# Nanobody substitutions against a DUF1828 domain-containing protein

The binder covers a stretch of strands on a DUF1828 domain-containing protein, along with neighboring loops and part of a helix. This surface combines aromatic side chains, a pair of glycines and several acidic residues.

Target sequence: MKKDEIELLGQAIGNYVAKSTKTIWVDKKTMQIATMMIDAYGDTVYVWVEEDGDHCRVSDGGRILFKLDPNEEDHELNETAEEIAVGSGYEFDEDHFEIYVDVDQQNLAQAVMKLAQLQVAISYLG

Starting nanobody (VHH, 126 residues): QVQLVESGGGPVEAGGSLRLSCAASGRTDSIGTLAWFRQAPGKEREFLSVLSWFNGRTSIADSVKGRFTMSRDPAKITVYLQMNGLKPEDTAVYYCAASWNPYPSSTASPESYDDWGQGTQVTVSS

Predicted structure:
């Protein structure tokens, strides 16, 4: 495979990710992103982005822990999920069981994709 | 995309109680918020209560605080409105609504909700 063909494959992979990603406004300042990622339940992984001036909050809405523990009964599971999130550079809201990070616009796409990957990883704890 | 079906309405005497149900079906995997509204004849829709689906947290409109409570059953994908101390002024069609946004910026605004049920009639006699 020539150098040119390797570069074209990289671009094709990126285009596939772009085509597979759906974004819609669900509120005046909040966007829902349906990522190409599929979790352990076979479900689409979603990420929410709330704009606040030059900064954005990127969050899972609390969805992945709700899927794993909807009655909030498994404290060990929640502690493990928190450790994974914090270890990946994310914040954990203990009151809402939400994984999030605040980033600037330059880092938004990366933060979205890392959070989608994090949700996939956490989904396998169940 | 999300189907919402309200039930549990009907006639009730003043001072009585009713529990309304709203069962969700269809594409329920990313419902973020569920709410109850009501509409009396000749009036605008009035916000009553909202529930953040993934964590179960609720907020109740001041006009019904202390009398109405909202809850959920994750296994049945259902939310409830428990209505106590009913008054003739509570006579209305009661609507369930769903939003994809787990944290809509205006939970009291009908425009924040993507899917609506057909409503259930509550009639409170004196």
């Amino acid at each position: 495979m020539k150098k040119d063909e390797i570069e074209l494959l990289g671009q094709a992979i990126g285009n596939y990710v772009a085509k597979s990603t759906k974004t819609i406004w669900v509120d005046k300042k909040t966007m829902q992103i349906a990522t190409m990622m599929i979790d352990a339940y076979g479900d689409t992984v979603y990420v929410w982005v709330e704009e606040d001036g030059d900064h954005c909050r990127v969050s899972d809405g609390g969805r992945i822990l709700f899927k794993l523990d909807p009655n909030e009964e498994d404290h060990e599971l929640n502690e493990t999920a928190e450790e994974i999130a914090v270890g990946s550079g994310y914040e954990f809201d203990e009151d809402h069981f939400e994984i999030y990070v605040d980033v600037d616009q330059q880092n938004l796409a990366q933060a979205v994709m890392k959070l989608a990957q994090l949700q996939v990883a956490i989904s396998y704890l169940g | 995309q999300v189907q919402l079906v309200e039930s549990g309405g009907g006639p009730v005497e003043a001072g009585g109680s009713l529990r309304l149900s709203c069962a969700a079906s269809g594409r329920t995997d990313s419902i973020g918020t569920l709410a109850w509204f009501r509409q009396a004849p000749g009036k605008e829709r009035e916000f009553l209560s909202v529930l953040s689906w993934f964590n179960g947290r609720t907020s109740i409109a001041d006009s019904v605080k202390g009398r109405f409570t909202m809850s959920r059953d994750p296994a049945k994908i259902t939310v409830y409105l428990q209505m106590n101390g009913l008054k003739p002024e509570d006579t209305a069609v009661y609507y369930c609504a769903a939003s994809w946004n787990p944290y809509p910026s205006s939970t009291a605004s009908p425009e924040s909700y993507d899917d609506w049920g057909q409503g259930t009639q509550v009639t409170v006699s004196s």

All structures and binding outcomes described here come from computation, not measurement. Numbering is sequential along each chain and follows no antibody scheme.

In the starting model, binder CDR2 lies against target W48, G61 to R63, F66 and H96, while CDR3 reaches target V26, D27, T30 and W48. The framework meets target F66 and P70. Each variant is compared with the current lead, initially this design, and all substitutions are in the binder.

## P104→R and S106→A

With P104→R and S106→A in CDR3, predicted affinity falls. Both original residues only graze target D27, and the variant cannot be placed reliably. Arginine might seem suited to a nearby aspartate, but losing proline may loosen the loop. The two effects cannot be separated, and neither substitution is kept.

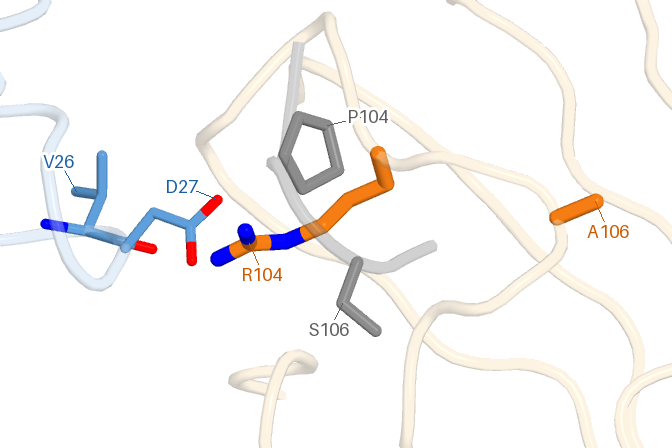
P104→R and S106→A laid onto the earlier pose near target V26 and D27, with old side chains gray, new ones orange and target residues blue. Here and below, any dashes link polar atoms that lie close in one sampled model; a bond that most other predictions lack is treated as absent in the text.

## F54→W and P104→V

Combining F54→W in CDR2 with P104→V in CDR3 leaves predicted affinity about level. Tryptophan retains phenylalanine's contacts with target W48, G62, R63 and F66, though not G61, while valine makes no lasting contact.

Binder R57 gains salt bridges to target D93 and E98, and binder N55 bonds to the G61 backbone. However, binder R72 lets go of target F66 and P70, and binder W100 leaves target V26. These changes may cancel out. The current lead stays.

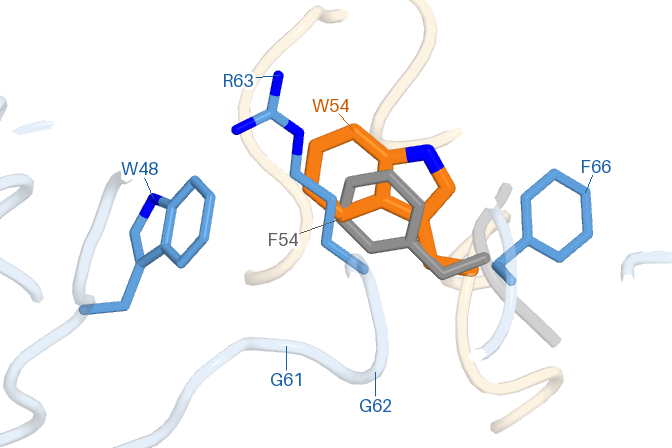
F54→W among target W48, G61, G62, R63 and F66.

## N101→K

N101→K in CDR3 is expected to reduce affinity. The asparagine rests against target V26 and T30 and hydrogen-bonds to D27, whereas the lysine variant has no dependable binding geometry. Lysine complements the aspartate's charge but may be too long for this spot, and it is not retained.

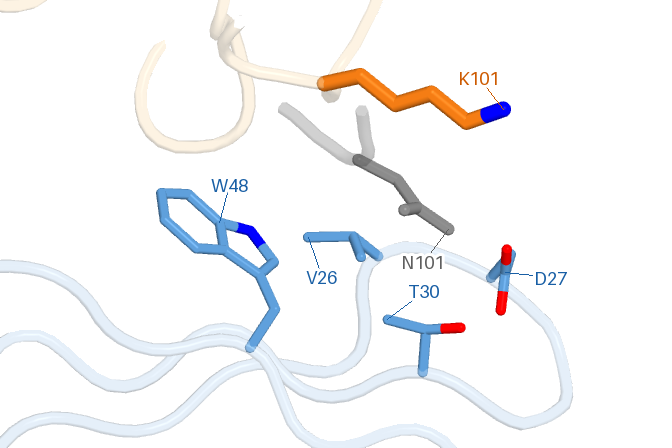
N101→K beside target V26, D27, T30 and W48.

## F54→D

Predicted affinity falls sharply with F54→D. The phenylalanine ring spans the target's glycines and touches W48, R63 and F66; with aspartate, no convincing complex emerges. A short, charged side chain probably gives up that packing and is costly to bury. Binder F54 stays.

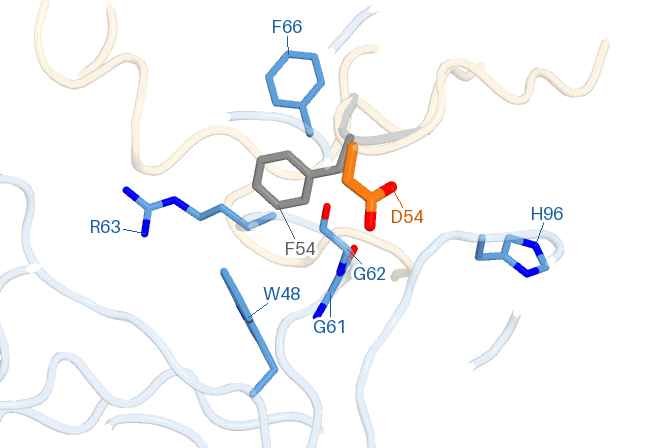
F54→D laid onto the earlier pose near target W48, G61, G62, R63 and F66.

## N101→T

The N101→T variant is far inferior by the score and is dropped. Its placement is uncertain, so new contacts cannot be read. Threonine is polar, but it branches close to the backbone and may fail to reproduce the amide's hydrogen bond to target D27.

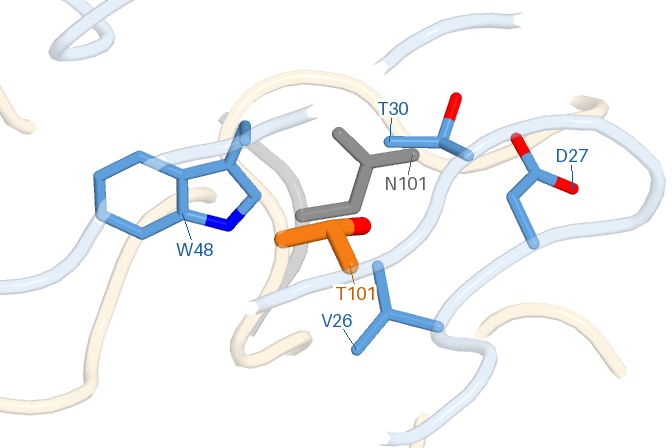
N101→T laid onto the earlier pose beside target V26, D27, T30 and W48.

## S106→L

S106→L in CDR3 is expected to reduce affinity greatly. Serine only brushes target D27, so lost contacts hardly explain the result, and the variant has no settled pose. A bulky hydrophobic group may crowd this polar edge or disturb the loop. Serine is retained.

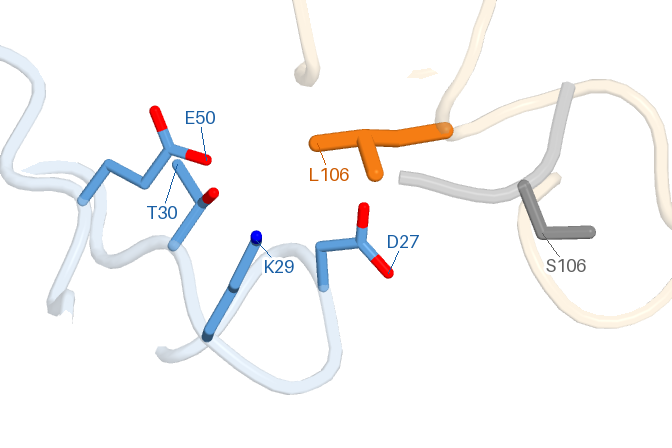
S106→L laid onto the earlier pose near target D27, K29, T30 and E50.

## S30→M and F54→W

Predicted affinity rises when S30→M in CDR1 accompanies F54→W. Serine lightly touches target Q32, while methionine has no consistent partner. Tryptophan keeps the whole patch of target W48, G61, G62, R63 and F66. Next door, binder N55 gains hydrogen bonds to target E98 and the G61 backbone, although binder R72 loses its bond to the target P70 backbone.

The larger ring plausibly suits the flat surface that glycines expose. Still, F54→W brings no gain when paired with P104→V, so neither substitution earns sole credit. Both enter the current lead.

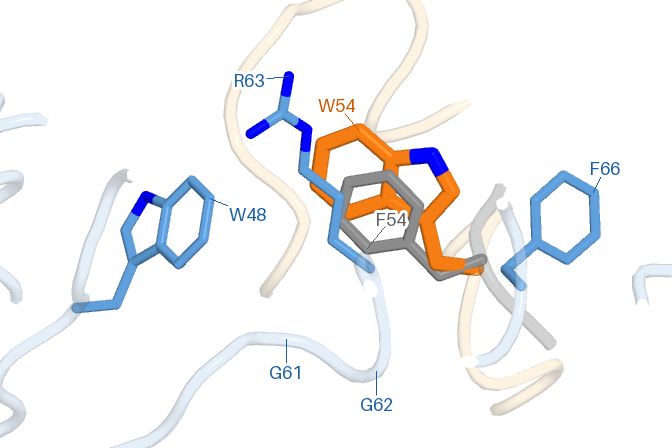
F54→W against target W48, G61, G62, R63 and F66.

## N55→H

After N55→H in CDR2, predicted affinity falls steeply. Asparagine lies against target H96 and E98, bonding to E98 and the G61 backbone. The histidine variant cannot be positioned with confidence, perhaps because its ring is too bulky here, and it is set aside.

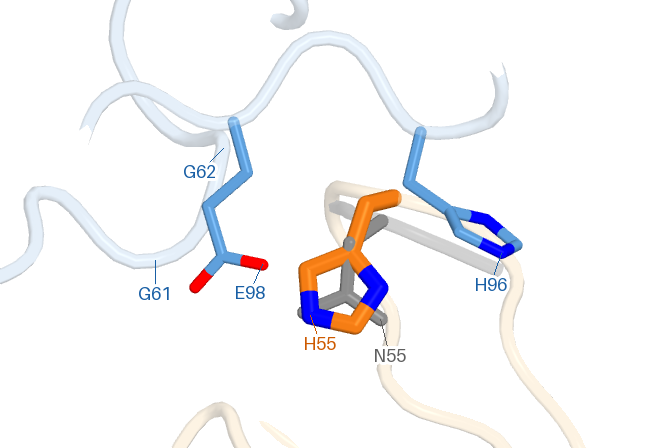
N55→H near target G61, G62, H96 and E98.

## R57→N and P102→T

Together, R57→N in CDR2 and P102→T in CDR3 are markedly inferior by the score. In the current lead, arginine forms salt bridges with target D93 and E98 and leans on H96, while proline sits against target W48. The variant yields no trustworthy pose. Loss of charge pairing, loop rigidity or both could be responsible, and the pair is discarded.

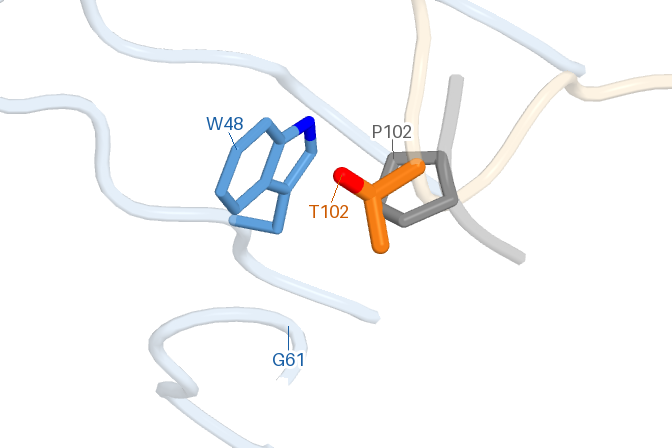
P102→T laid onto the earlier pose beside target W48 and G61.

## N101→R and Y103→V

The CDR3 pair N101→R and Y103→V is expected to reduce affinity substantially. Asparagine now touches target V26, and tyrosine covers target W48, S59 and G61, hydrogen-bonding to S59 and the G61 backbone. The new contacts are unresolved. Arginine may be too long and valine too small to replace a ring; neither is carried forward.

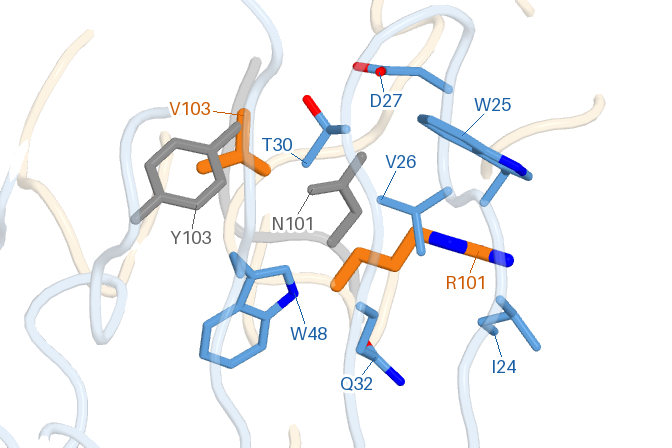
N101→R and Y103→V laid onto the earlier pose near target V26, D27, T30, Q32 and W48.

## S106→G and T107→K

Predicted affinity falls with S106→G and T107→K in CDR3. Position 106 still skims target D27 and position 107 still lacks a stable partner, so the contacts do not explain the decline. Added flexibility from glycine is one possibility. The current lead stands.

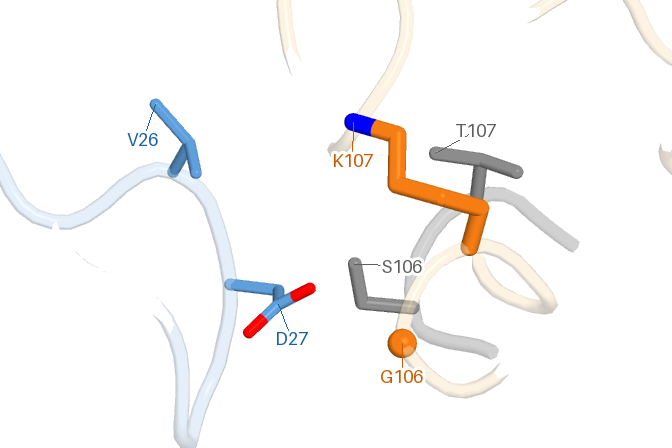
S106→G and T107→K near target V26 and D27.

## N55→S and Y103→F

The variant with N55→S and Y103→F is superior by the score and becomes the current lead. Serine stays against target H96 but gives up the hydrogen bonds to G61 and E98. Phenylalanine loses tyrosine's bonds to target S59 and G61, keeps the packing on W48, S59 and G61, and adds T30.

Buried polar groups must repay the cost of shedding water, and these bonds may not have done so. Either substitution could account for the gain.

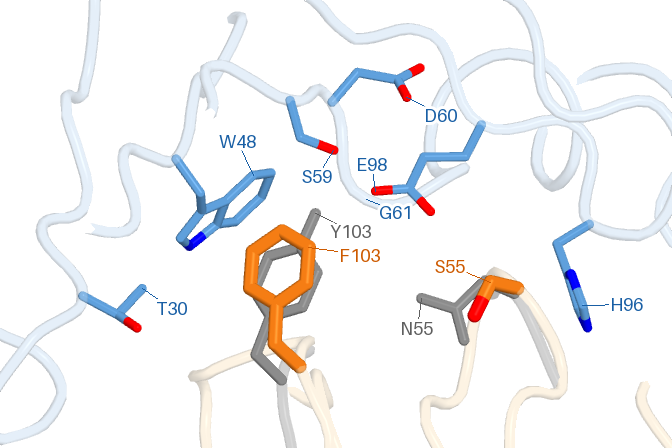
N55→S and Y103→F with target T30, W48, S59, G61, H96 and E98.

## W100→M

W100→M in CDR3 is expected to enhance affinity. Tryptophan in the current lead rests on target Q32, whereas methionine meets the hydrophobic V26. Target D27 gains packing from binder N101 and a hydrogen bond from binder S112, while binder F103 leaves target G61. A slimmer, flexible side chain may let the loop settle against the strands. The substitution is kept.

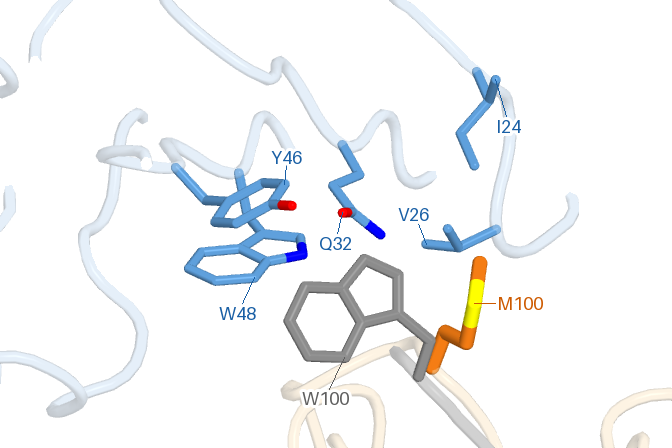
W100→M near target I24, V26, Q32, Y46 and W48.

## S55→N and F103→Y

With the reversions S55→N and F103→Y, predicted affinity falls. Asparagine bonds to target E98 in place of serine's contact with H96. Tyrosine regains bonds to target S59 and G61 but lacks phenylalanine's packing on T30 and E50. Binder M100 also loses target V26, and binder N101 its packing on D27 and T30.

The restored hydrogen bonds may draw CDR3 away from a better fit. Binder S55 and F103 remain.

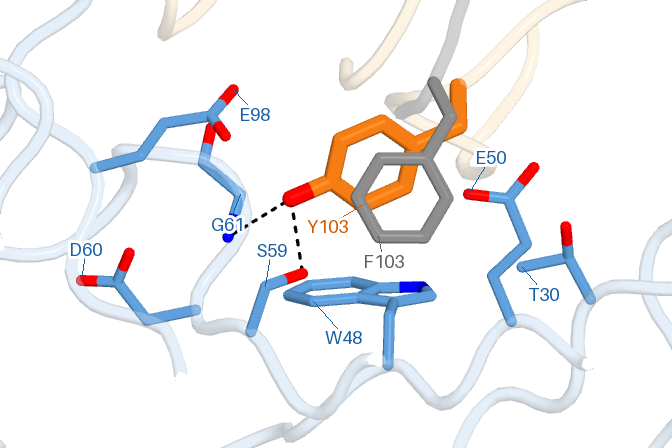
F103→Y among target T30, W48, E50, S59, G61 and E98.

## W54→I and N101→K

Pairing W54→I with N101→K gives a variant far inferior by the score, with no reliable pose. Isoleucine probably cannot span target W48 to F66 as a ring does, and lysine replaces an amide fitted against target V26, D27 and T30. N101→K is already unfavorable alone, so isoleucine's share is unknown. Both are rejected.

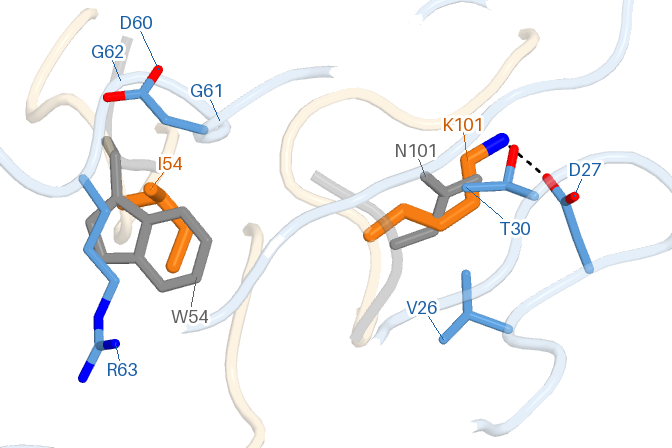
W54→I and N101→K near target V26, D27, T30, G61, G62 and R63.

## S99→G

Predicted affinity rises with S99→G in CDR3, which joins the current lead. Serine has only a glancing contact with target V26, and glycine has no steady one. Elsewhere, binder M30 gains packing on target W48, while binder N101 loses V26. The benefit therefore seems indirect, perhaps from extra room or backbone freedom that lets the loops adjust.

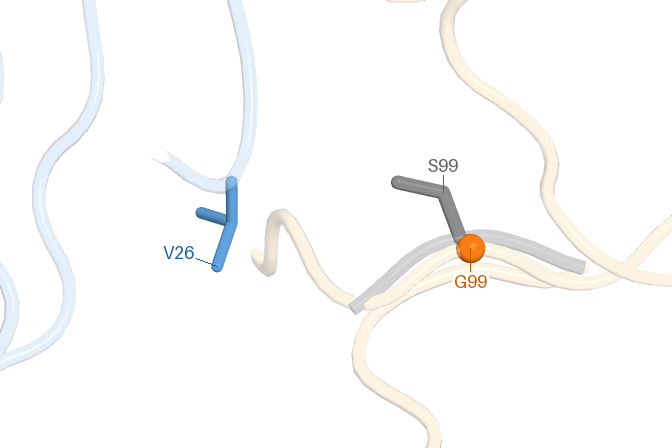
S99→G beside target V26.

## N101→K and S112→G

N101→K with S112→G, both in CDR3, is expected to reduce affinity severely. Lysine touches target V26 and forms a salt bridge with D27, but asparagine's hydrogen bonds to D27 and T30 disappear, as does serine's bond to D27. Binder M30, R72 and F103 lose packing on target W48, F66 and E50, respectively, though F103 regains G61. The salt bridge apparently cannot offset these losses, and the pair is not adopted.

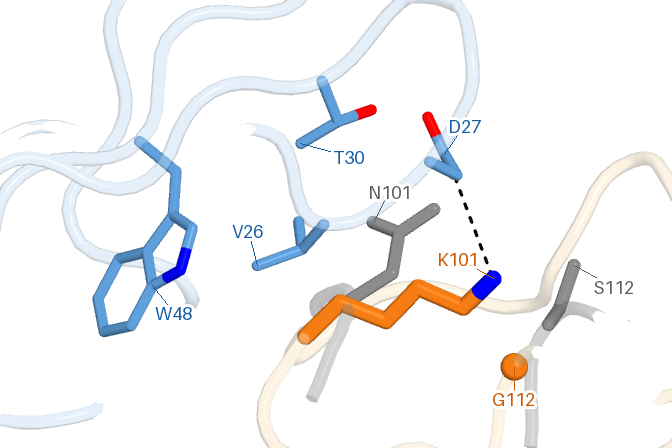
N101→K and S112→G near target V26, D27, T30 and W48.

## The final design and what the target favors

The best design carries S30→M, F54→W, N55→S, S99→G, W100→M and Y103→F. It is far superior to the start by the score, and its interface is modelled with confidence.

Final sequence: QVQLVESGGGPVEAGGSLRLSCAASGRTDMIGTLAWFRQAPGKEREFLSVLSWWSGRTSIADSVKGRFTMSRDPAKITVYLQMNGLKPEDTAVYYCAAGMNPFPSSTASPESYDDWGQGTQVTVSS

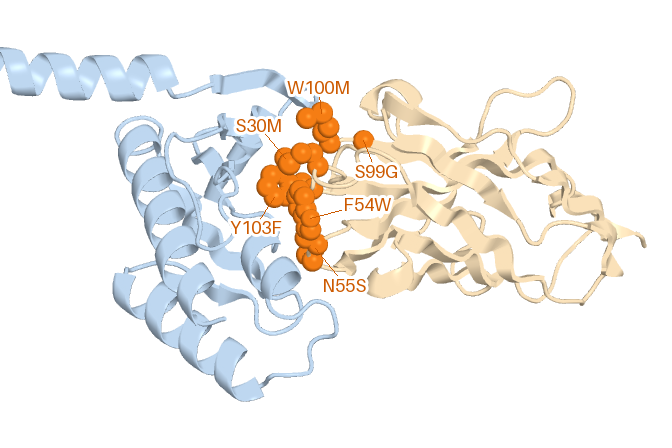
The final complex, with the target pale blue, the binder pale orange and side chains that differ from the start as orange spheres.

The predictions favor a large aromatic at binder position 54, covering target W48, G61, G62, R63 and F66. Binder W53, R72 and P74 also surround target F66, while binder M30, P102 and F103 gather at target W48. Flexible, hydrophobic methionine at position 100 suits target V26, and glycine is preferred to serine at 99.

Around this core, the models pair the target's acidic residues with polar partners: binder R57 with D93 and E98, binder R72 with E72, binder S105 with E50, and binder N101 and S112 with D27. Serine at 55 with phenylalanine at 103 is favored over asparagine with tyrosine, despite the hydrogen bonds given up.

The predictions argue against aspartate at 54, histidine at 55 and leucine at 106. They also favor keeping asparagine at 101: every variant that replaces it fares worse, even when a positive charge reaches target D27.